The target was a LuxR family transcriptional regulator from Mycobacteriales, possibly a single domain of it.

Target sequence: MTSVPDPTPNAIGEPERRPTLTPRELEILRLWLRSESKTVAAADLGISLGTINTHLIRIRAKYAAAGRPVADKSGLLIRALQDRLVSLAEL

Starting minibinder: SFFERLYREFKEAVKRALKKGVISPEKARAKKNIARTFRSAYEELKREEEENGSEEARRLIEELERRFKEFLRELLEAIRRKSEEEEEEEE

In silico complex, binder last:
Amino acid sequence: MTSVPDPTPNAIGEPERRPTLTPRELEILRLWLRSESKTVAAADLGISLGTINTHLIRIRAKYAAAGRPVADKSGLLIRALQDRLVSLAEL
Amino acid sequence: SFFERLYREFKEAVKRALKKGVISPEKARAKKNIARTFRSAYEELKREEEENGSEEARRLIEELERRFKEFLRELLEAIRRKSEEEEEEEE
Repeated sequence: MTSVPDPTPNAIGEPERRPTLTPRELEILRLWLRSESKTVAAADLGISLGTINTHLIRIRAKYAAAGRPVADKSGLLIRALQDRLVSLAEL
Repeated sequence: SFFERLYREFKEAVKRALKKGVISPEKARAKKNIARTFRSAYEELKREEEENGSEEARRLIEELERRFKEFLRELLEAIRRKSEEEEEEEE
């Protein structure tokens, strides 16, 4: 019974289960968190709205797979701060 | 709450900055967006703190408050600088 807490590294959403974001995903995440809209973020990067959406979907899927699902922009901000992917100073 | 007061003050400062031409309508929308994102993140973290006693959530709450005070201070300083520039030009 007590050994069950010997949680397998892949069974819970612990900090070591940080999703691995590609450099592009990180770039898009950082800009999205500063932007009023996905349209503005897309324009600033010179890419399509569809490309922004595709990357945000992948990022959310990676967090869900790590047991840390996120539904919206504020949740993404919290995840990014917890994982040290952004700092509040850059926002 | 204290954060709600900061949020109201920030929104008023954004209105003031927009009227004085310190920021464009686009920048005003961006500032309102980040303020809403911070407010939602603050509320989510408060729930985590209350439910789980999370020290990490408490730390992030303090950091969000500090950064939001800086947002307000930076905006008010920009308004003041604009007023000084107008006085120098109108001598």

All structures and binding effects were predicted by computation, and none was measured.

## Trial 1

Replacing binder Phe38 with Tyr and Leu60 with Phe was predicted to be strongly deleterious. Phe38, in helix 2, had packed against target Leu77, Leu88 and Leu91, while Leu60, in helix 3, had grazed target Leu81 and Gln82. The variant could not be placed reliably. A hydroxyl among leucines or extra bulk at position 60 could have been responsible. The starting design remained the template, the best design so far and the basis for the next trial.

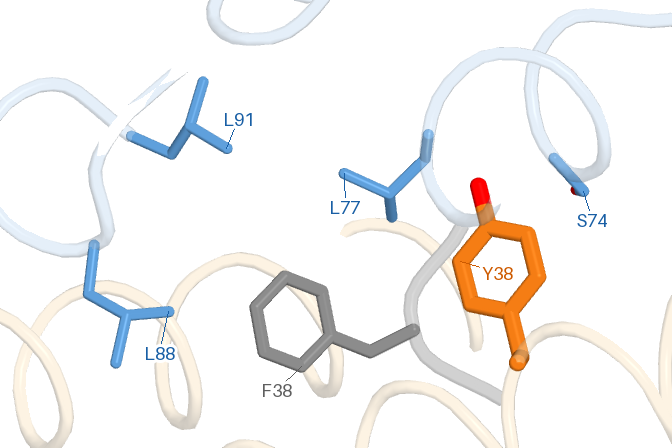
Phe38 to Tyr beside target Ser74, Leu77, Leu88 and Leu91, with the old side chain gray, the new one orange and target residues blue. Only one of the repeated predictions is pictured each time, with dashes for its possible hydrogen bonds; the description keeps to bonds found in a majority of the models.

## Trial 2

Predicted affinity fell sharply with binder Arg67 to Tyr. This helix 3 arginine had packed against target Leu88 and Ala89 and hydrogen-bonded to their backbone. Tyrosine lay against target Leu81 and Leu88 without those bonds, and the binder shifted. New backbone bonds elsewhere apparently did not compensate, and the template was kept.

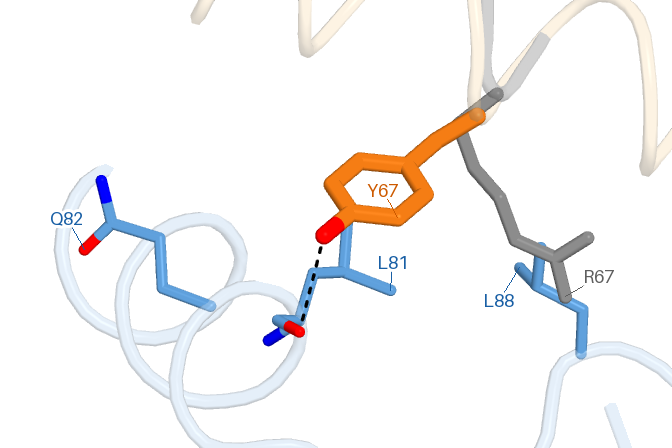
Arg67 to Tyr near target Leu81, Gln82 and Leu88, with the old binder superimposed on the new pose.

## Trial 3

Binder Glu44 to Met, in helix 2, had a large negative predicted effect and was discarded. Methionine kept the contact with target Ile78 and removed a negative charge near target Asp72. However, the binder moved, breaking the Arg29 salt bridge to target Glu36 and the Asn33 hydrogen bonds to target Glu36 and Lys73. Relieving the repulsion was evidently not enough.

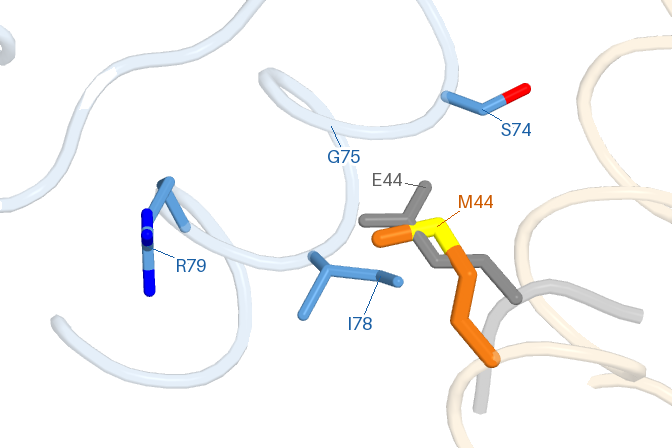
Glu44 to Met with target Ser74, Gly75, Ile78 and Arg79.

## Trial 4

Binder Asn33 to Ser was predicted to be beneficial, and the variant became the template. In helix 2, asparagine had hydrogen-bonded to target Lys73 and the backbone of target Glu36. Serine retained only the packing against Glu36. The contacts did not explain the gain, although a smaller side chain may have fitted more easily.

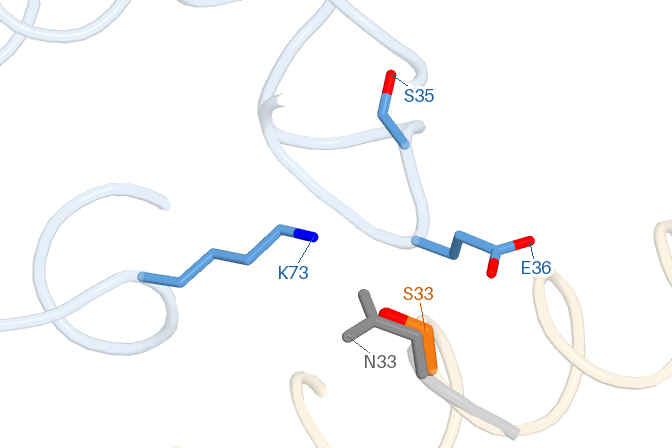
Asn33 to Ser with target Ser35, Glu36 and Lys73.

## Trial 5

With binder Ser33 to His and Phe71 to Trp, predicted affinity fell. Histidine restored the hydrogen bonds asparagine had made, but tryptophan, in helix 3, scarcely reached target Leu91, on which phenylalanine had rested. Either bulk at 33 or looser packing at 71 could have accounted for the decline. Neither was kept.

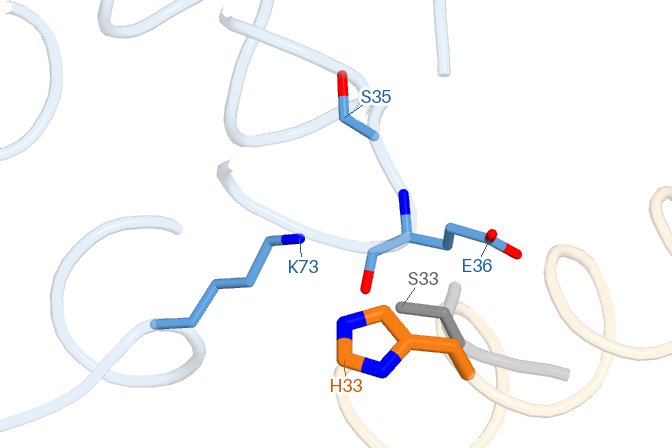
Ser33 to His with target Ser35, Glu36 and Lys73.

## Trial 6

Binder Ala41 to Tyr together with Glu63 to Trp was predicted to be highly deleterious. Tyrosine, like alanine, contacted target Ile78 from helix 2. In helix 3, Glu63 had only brushed target Leu88, whereas tryptophan lay against target Ile78, Leu81 and Gln82. The binder shifted, and its Ser33, Thr37 and Phe38 each lost a contact, suggesting that one or both rings were too large. The template stood.

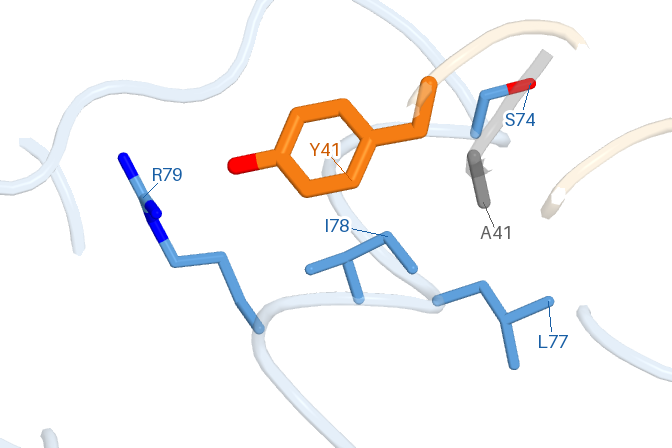
Ala41 to Tyr with target Ser74, Leu77, Ile78 and Arg79.

## Trial 7

The predicted effect of binder Glu56 to Arg was strongly negative, so it was dropped. The helix 3 glutamate had packed against target Gln82 and hydrogen-bonded to it. With arginine, no dependable binding arrangement emerged. Exchanging a hydrogen-bond acceptor for a longer, positive donor may have disrupted that pairing.

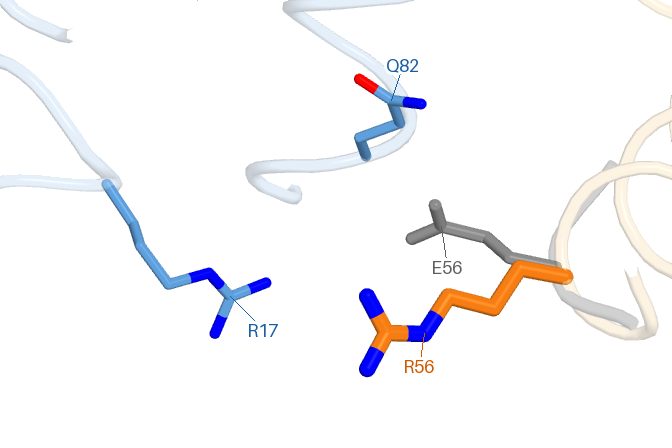
Glu56 to Arg near target Arg17 and Gln82, with the variant overlaid on the earlier design's pose.

## Trial 8

Predicted affinity rose with binder Glu44 to Lys and Glu91 to Asn. Where glutamate had faced a like charge, lysine formed a salt bridge with target Asp72, hydrogen-bonded to target Ser74 and still packed against target Ile78. Binder Ser40 also gained a bond to Ser74. Binder residue 91, at the chain's end, made no lasting contact in either form, so lysine was the likelier cause, though it was not tested alone. Both replacements entered the template.

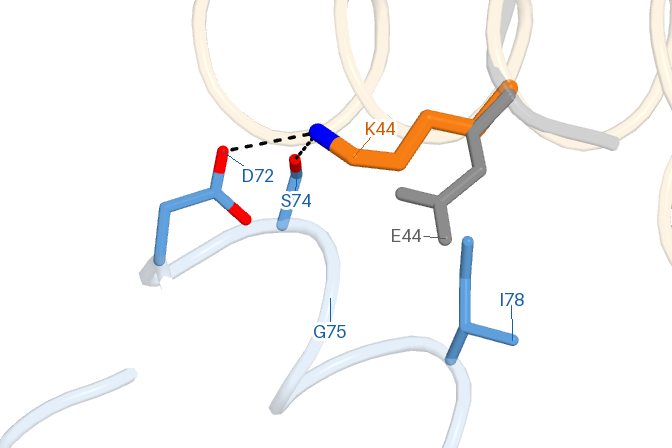
Glu44 to Lys with target Asp72, Ser74, Gly75 and Ile78.

## Trial 9

Binder Leu60 to Lys lowered predicted affinity greatly and was rejected. Leucine's light contact with target Leu81 and Gln82 vanished, and the binder moved, losing hydrogen bonds to target Lys73 and Ser74 and bringing its Lys27 near the like-charged target Arg34. Leu60 may have helped seat the helices despite touching the target so little.

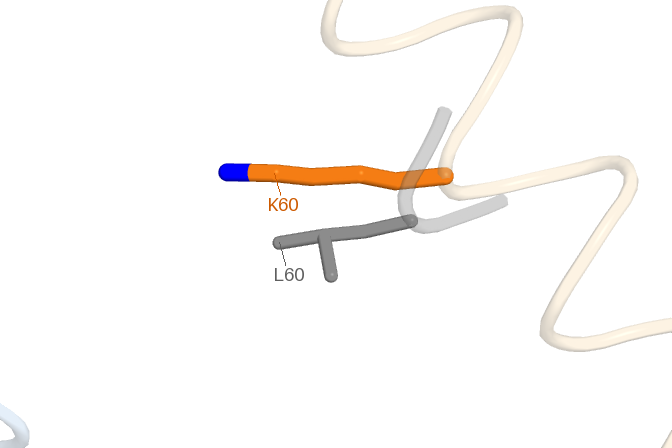
Leu60 to Lys, with the old binder superimposed on the new pose and no target residue close enough to show.

## Trial 10

Binder Ser40 to Thr with Leu45 to Ile, both in helix 2, was predicted to be very deleterious. Threonine touched target Ser74 without serine's hydrogen bond. Isoleucine still met target Ile78, but binder Lys44, Glu56 and Leu64 lost packing contacts. Branching close to the backbone may have suited one or both positions poorly. The template was retained.

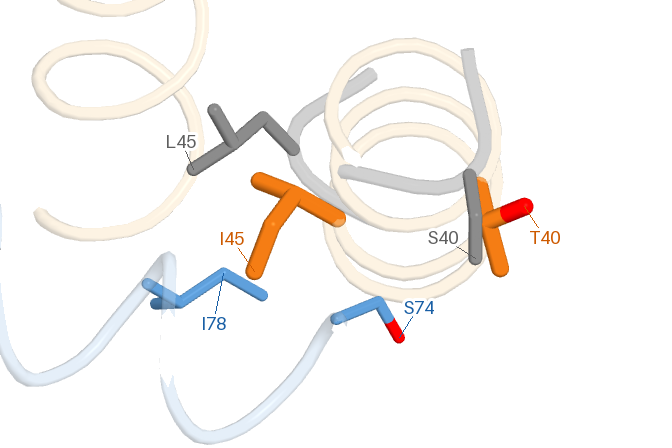
Ser40 to Thr and Leu45 to Ile with target Ser74 and Ile78.

## Trial 11

Binder Arg66 to Glu was predicted to be neutral and was not adopted. Neither side chain at this helix 3 position engaged the target consistently, which probably explained why reversing the charge mattered so little.

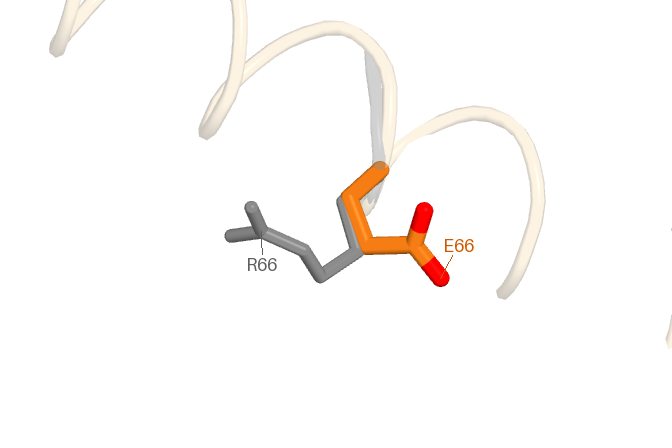
Arg66 to Glu, with no target residue close enough to show.

## Trial 12

Predicted affinity hardly moved with binder Phe38 to Met. Methionine only skimmed target Leu77 and Leu88, where the ring had packed against these and target Leu91. Binder Ser40 lost its hydrogen bond, but binder Ile34 settled against target Arg34 and Leu91, perhaps offsetting the losses. The template kept Phe38.

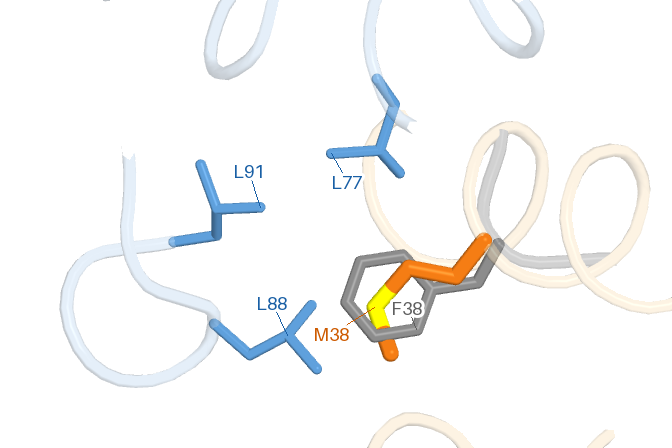
Phe38 to Met with target Leu77, Leu88 and Leu91.

## Trial 13

For binder Leu45 to Tyr, the predicted effect was large and negative. Tyrosine still contacted target Ile78, but the binder was displaced, and its Phe38, Ser40 and Ala41 lost contacts with target Leu91, Ser74 and Ile78, respectively. As in the isoleucine variant, touching Ile78 seemed insufficient without leucine's shape. Leu45 stayed.

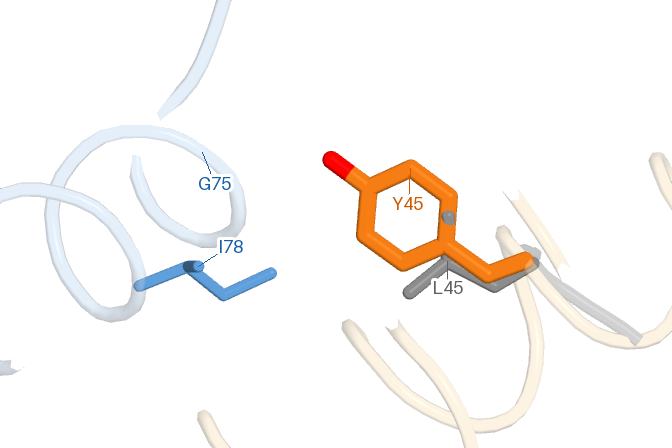
Leu45 to Tyr near target Gly75 and Ile78, with the old binder superimposed on the new pose.

## Trial 14

Combining binder Ile34 to Leu with Phe38 to Met was predicted to be neutral. In helix 2, Ile34 had grazed target Leu33, Arg34 and Leu91. Leucine packed against Leu91, while methionine only brushed target Leu77. Binder Phe71 lost its contact with Leu91, and the hydrogen bonds from binder Ser33 to target Lys73 and Ser40 to target Ser74 disappeared. Packing appeared to be redistributed without gain, and the template was unchanged.

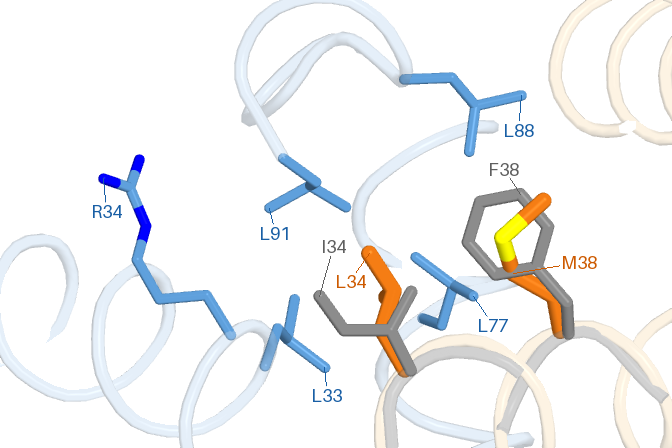
Ile34 to Leu and Phe38 to Met with target Leu33, Arg34, Leu77, Leu88 and Leu91.

## Trial 15

Binder Ile34 to Val with Phe38 to Met left predicted affinity about level. Valine packed against target Arg34 and Leu91, methionine again just reached target Leu77, and binder Ser40 lost its bond to target Ser74. Alongside Met38, then, isoleucine, leucine and valine seemed interchangeable at 34. Neither replacement was carried forward.

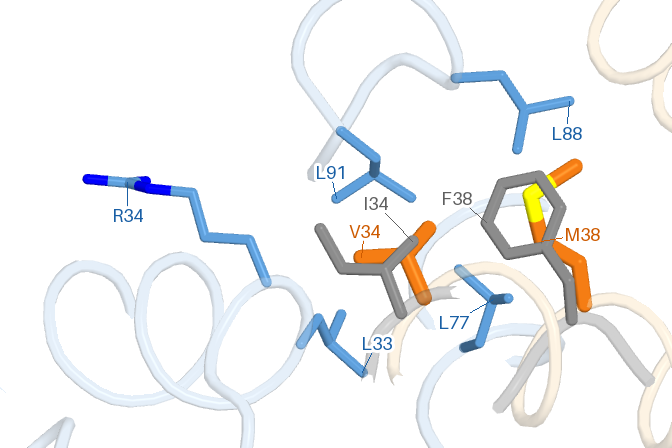
Ile34 to Val and Phe38 to Met with target Leu33, Arg34, Leu77, Leu88 and Leu91.

## Trial 16

Binder Ser1 to Asn had no appreciable predicted effect and was set aside. This terminal residue had no stable target contact before or after. A hydrogen bond from binder Ser33 to the target Ser35 backbone disappeared at no evident cost.

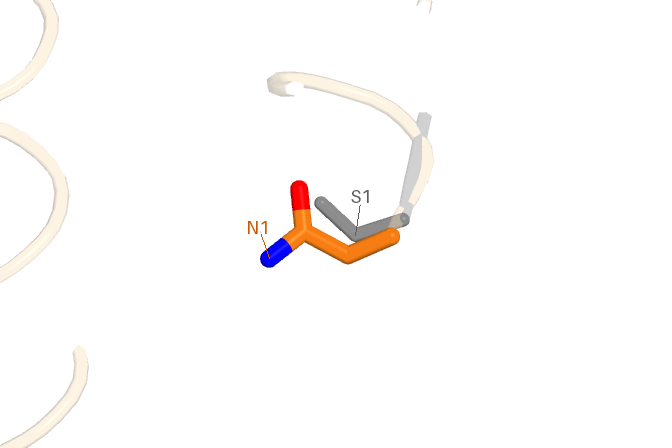
Ser1 to Asn, with no target residue close enough to show.

## Trial 17

The predicted effect of binder Glu62 to Arg was neutral, and the template stood. Neither residue at this helix 3 site held a contact with the target, so the new charge presumably had no partner to attract or repel.

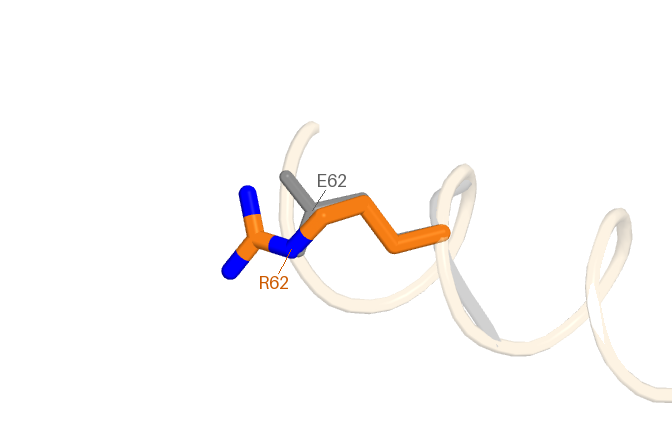
Glu62 to Arg, with no target residue close enough to show.

## Trial 18

Predicted affinity fell steeply with binder Ala30 to His and Arg67 to Leu. In helix 2, alanine had grazed target Arg34 and Glu36, and histidine grazed only Arg34. Leu67, like the earlier tyrosine, packed against target Leu81 and Leu88 but lacked arginine's backbone hydrogen bonds, and the binder shifted again. That parallel implicated position 67 without clearing His30. Both were discarded.

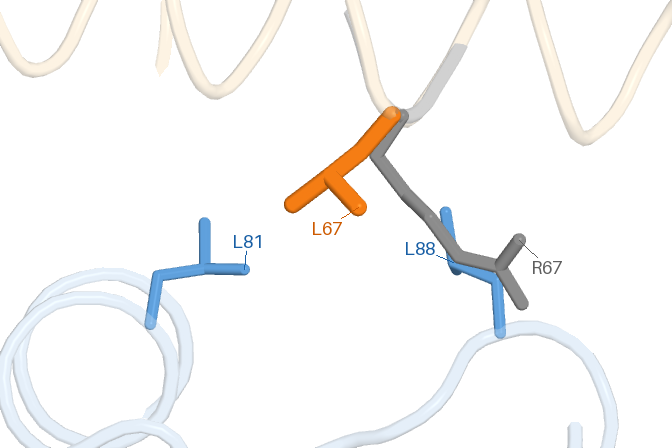
Arg67 to Leu near target Leu81 and Leu88, with the old binder superimposed on the new pose.

## Trial 19

Binder Glu43 to Tyr with Lys69 to Ile was predicted to be neutral and was not kept. These positions, in helices 2 and 3, had no persistent target contact in either form. Elsewhere, binder Lys44 gained packing against target Gly75, while binder Ser33 and Phe38 each lost a contact, with little apparent consequence.

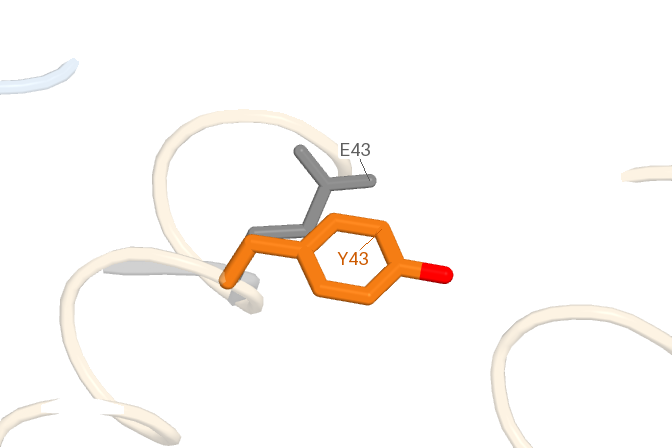
Glu43 to Tyr, with no target residue close enough to show.

## Final design and target preferences

The best design came from trial 8 and carried Asn33 to Ser, Glu44 to Lys and Glu91 to Asn. Its predicted affinity exceeded that of the start, and its interface was modelled with confidence.

Final sequence: SFFERLYREFKEAVKRALKKGVISPEKARAKKSIARTFRSAYEKLKREEEENGSEEARRLIEELERRFKEFLRELLEAIRRKSEEEEEEEN

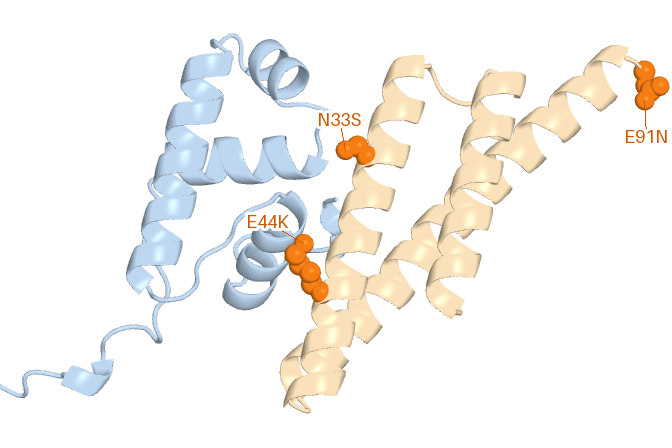
The final complex, with the target pale blue, the binder pale orange and side chains that differ from the start as orange spheres.

The predictions favored closely fitted, mostly nonpolar packing from binder helices 2 and 3: Thr37 and Phe38 on target Leu77, Ala41 and Leu45 on target Ile78, and Phe38, Leu64 and Phe71 on target Leu88 and Leu91. Methionine was tolerated at binder position 38, while positions 45 and 60 did best with leucine.

Around this patch, they favored specific polar partners: lysine at 44 for target Asp72 and Ser74, glutamate at 56 for target Gln82, and arginine at 67 for the backbone of target Leu88 and Ala89. Binder Arg29 paired with target Glu36, and Ser40 with target Ser74. Small Ser33 was preferred, and in the final model it hydrogen-bonded to target Lys73 and the Ser35 backbone.

The predictions disfavored nonpolar residues at binder positions 44 and 67, positive charge at 56 or 60, and large rings around target Ile78, though some of this evidence came from paired replacements. Changes away from the interface generally offered nothing.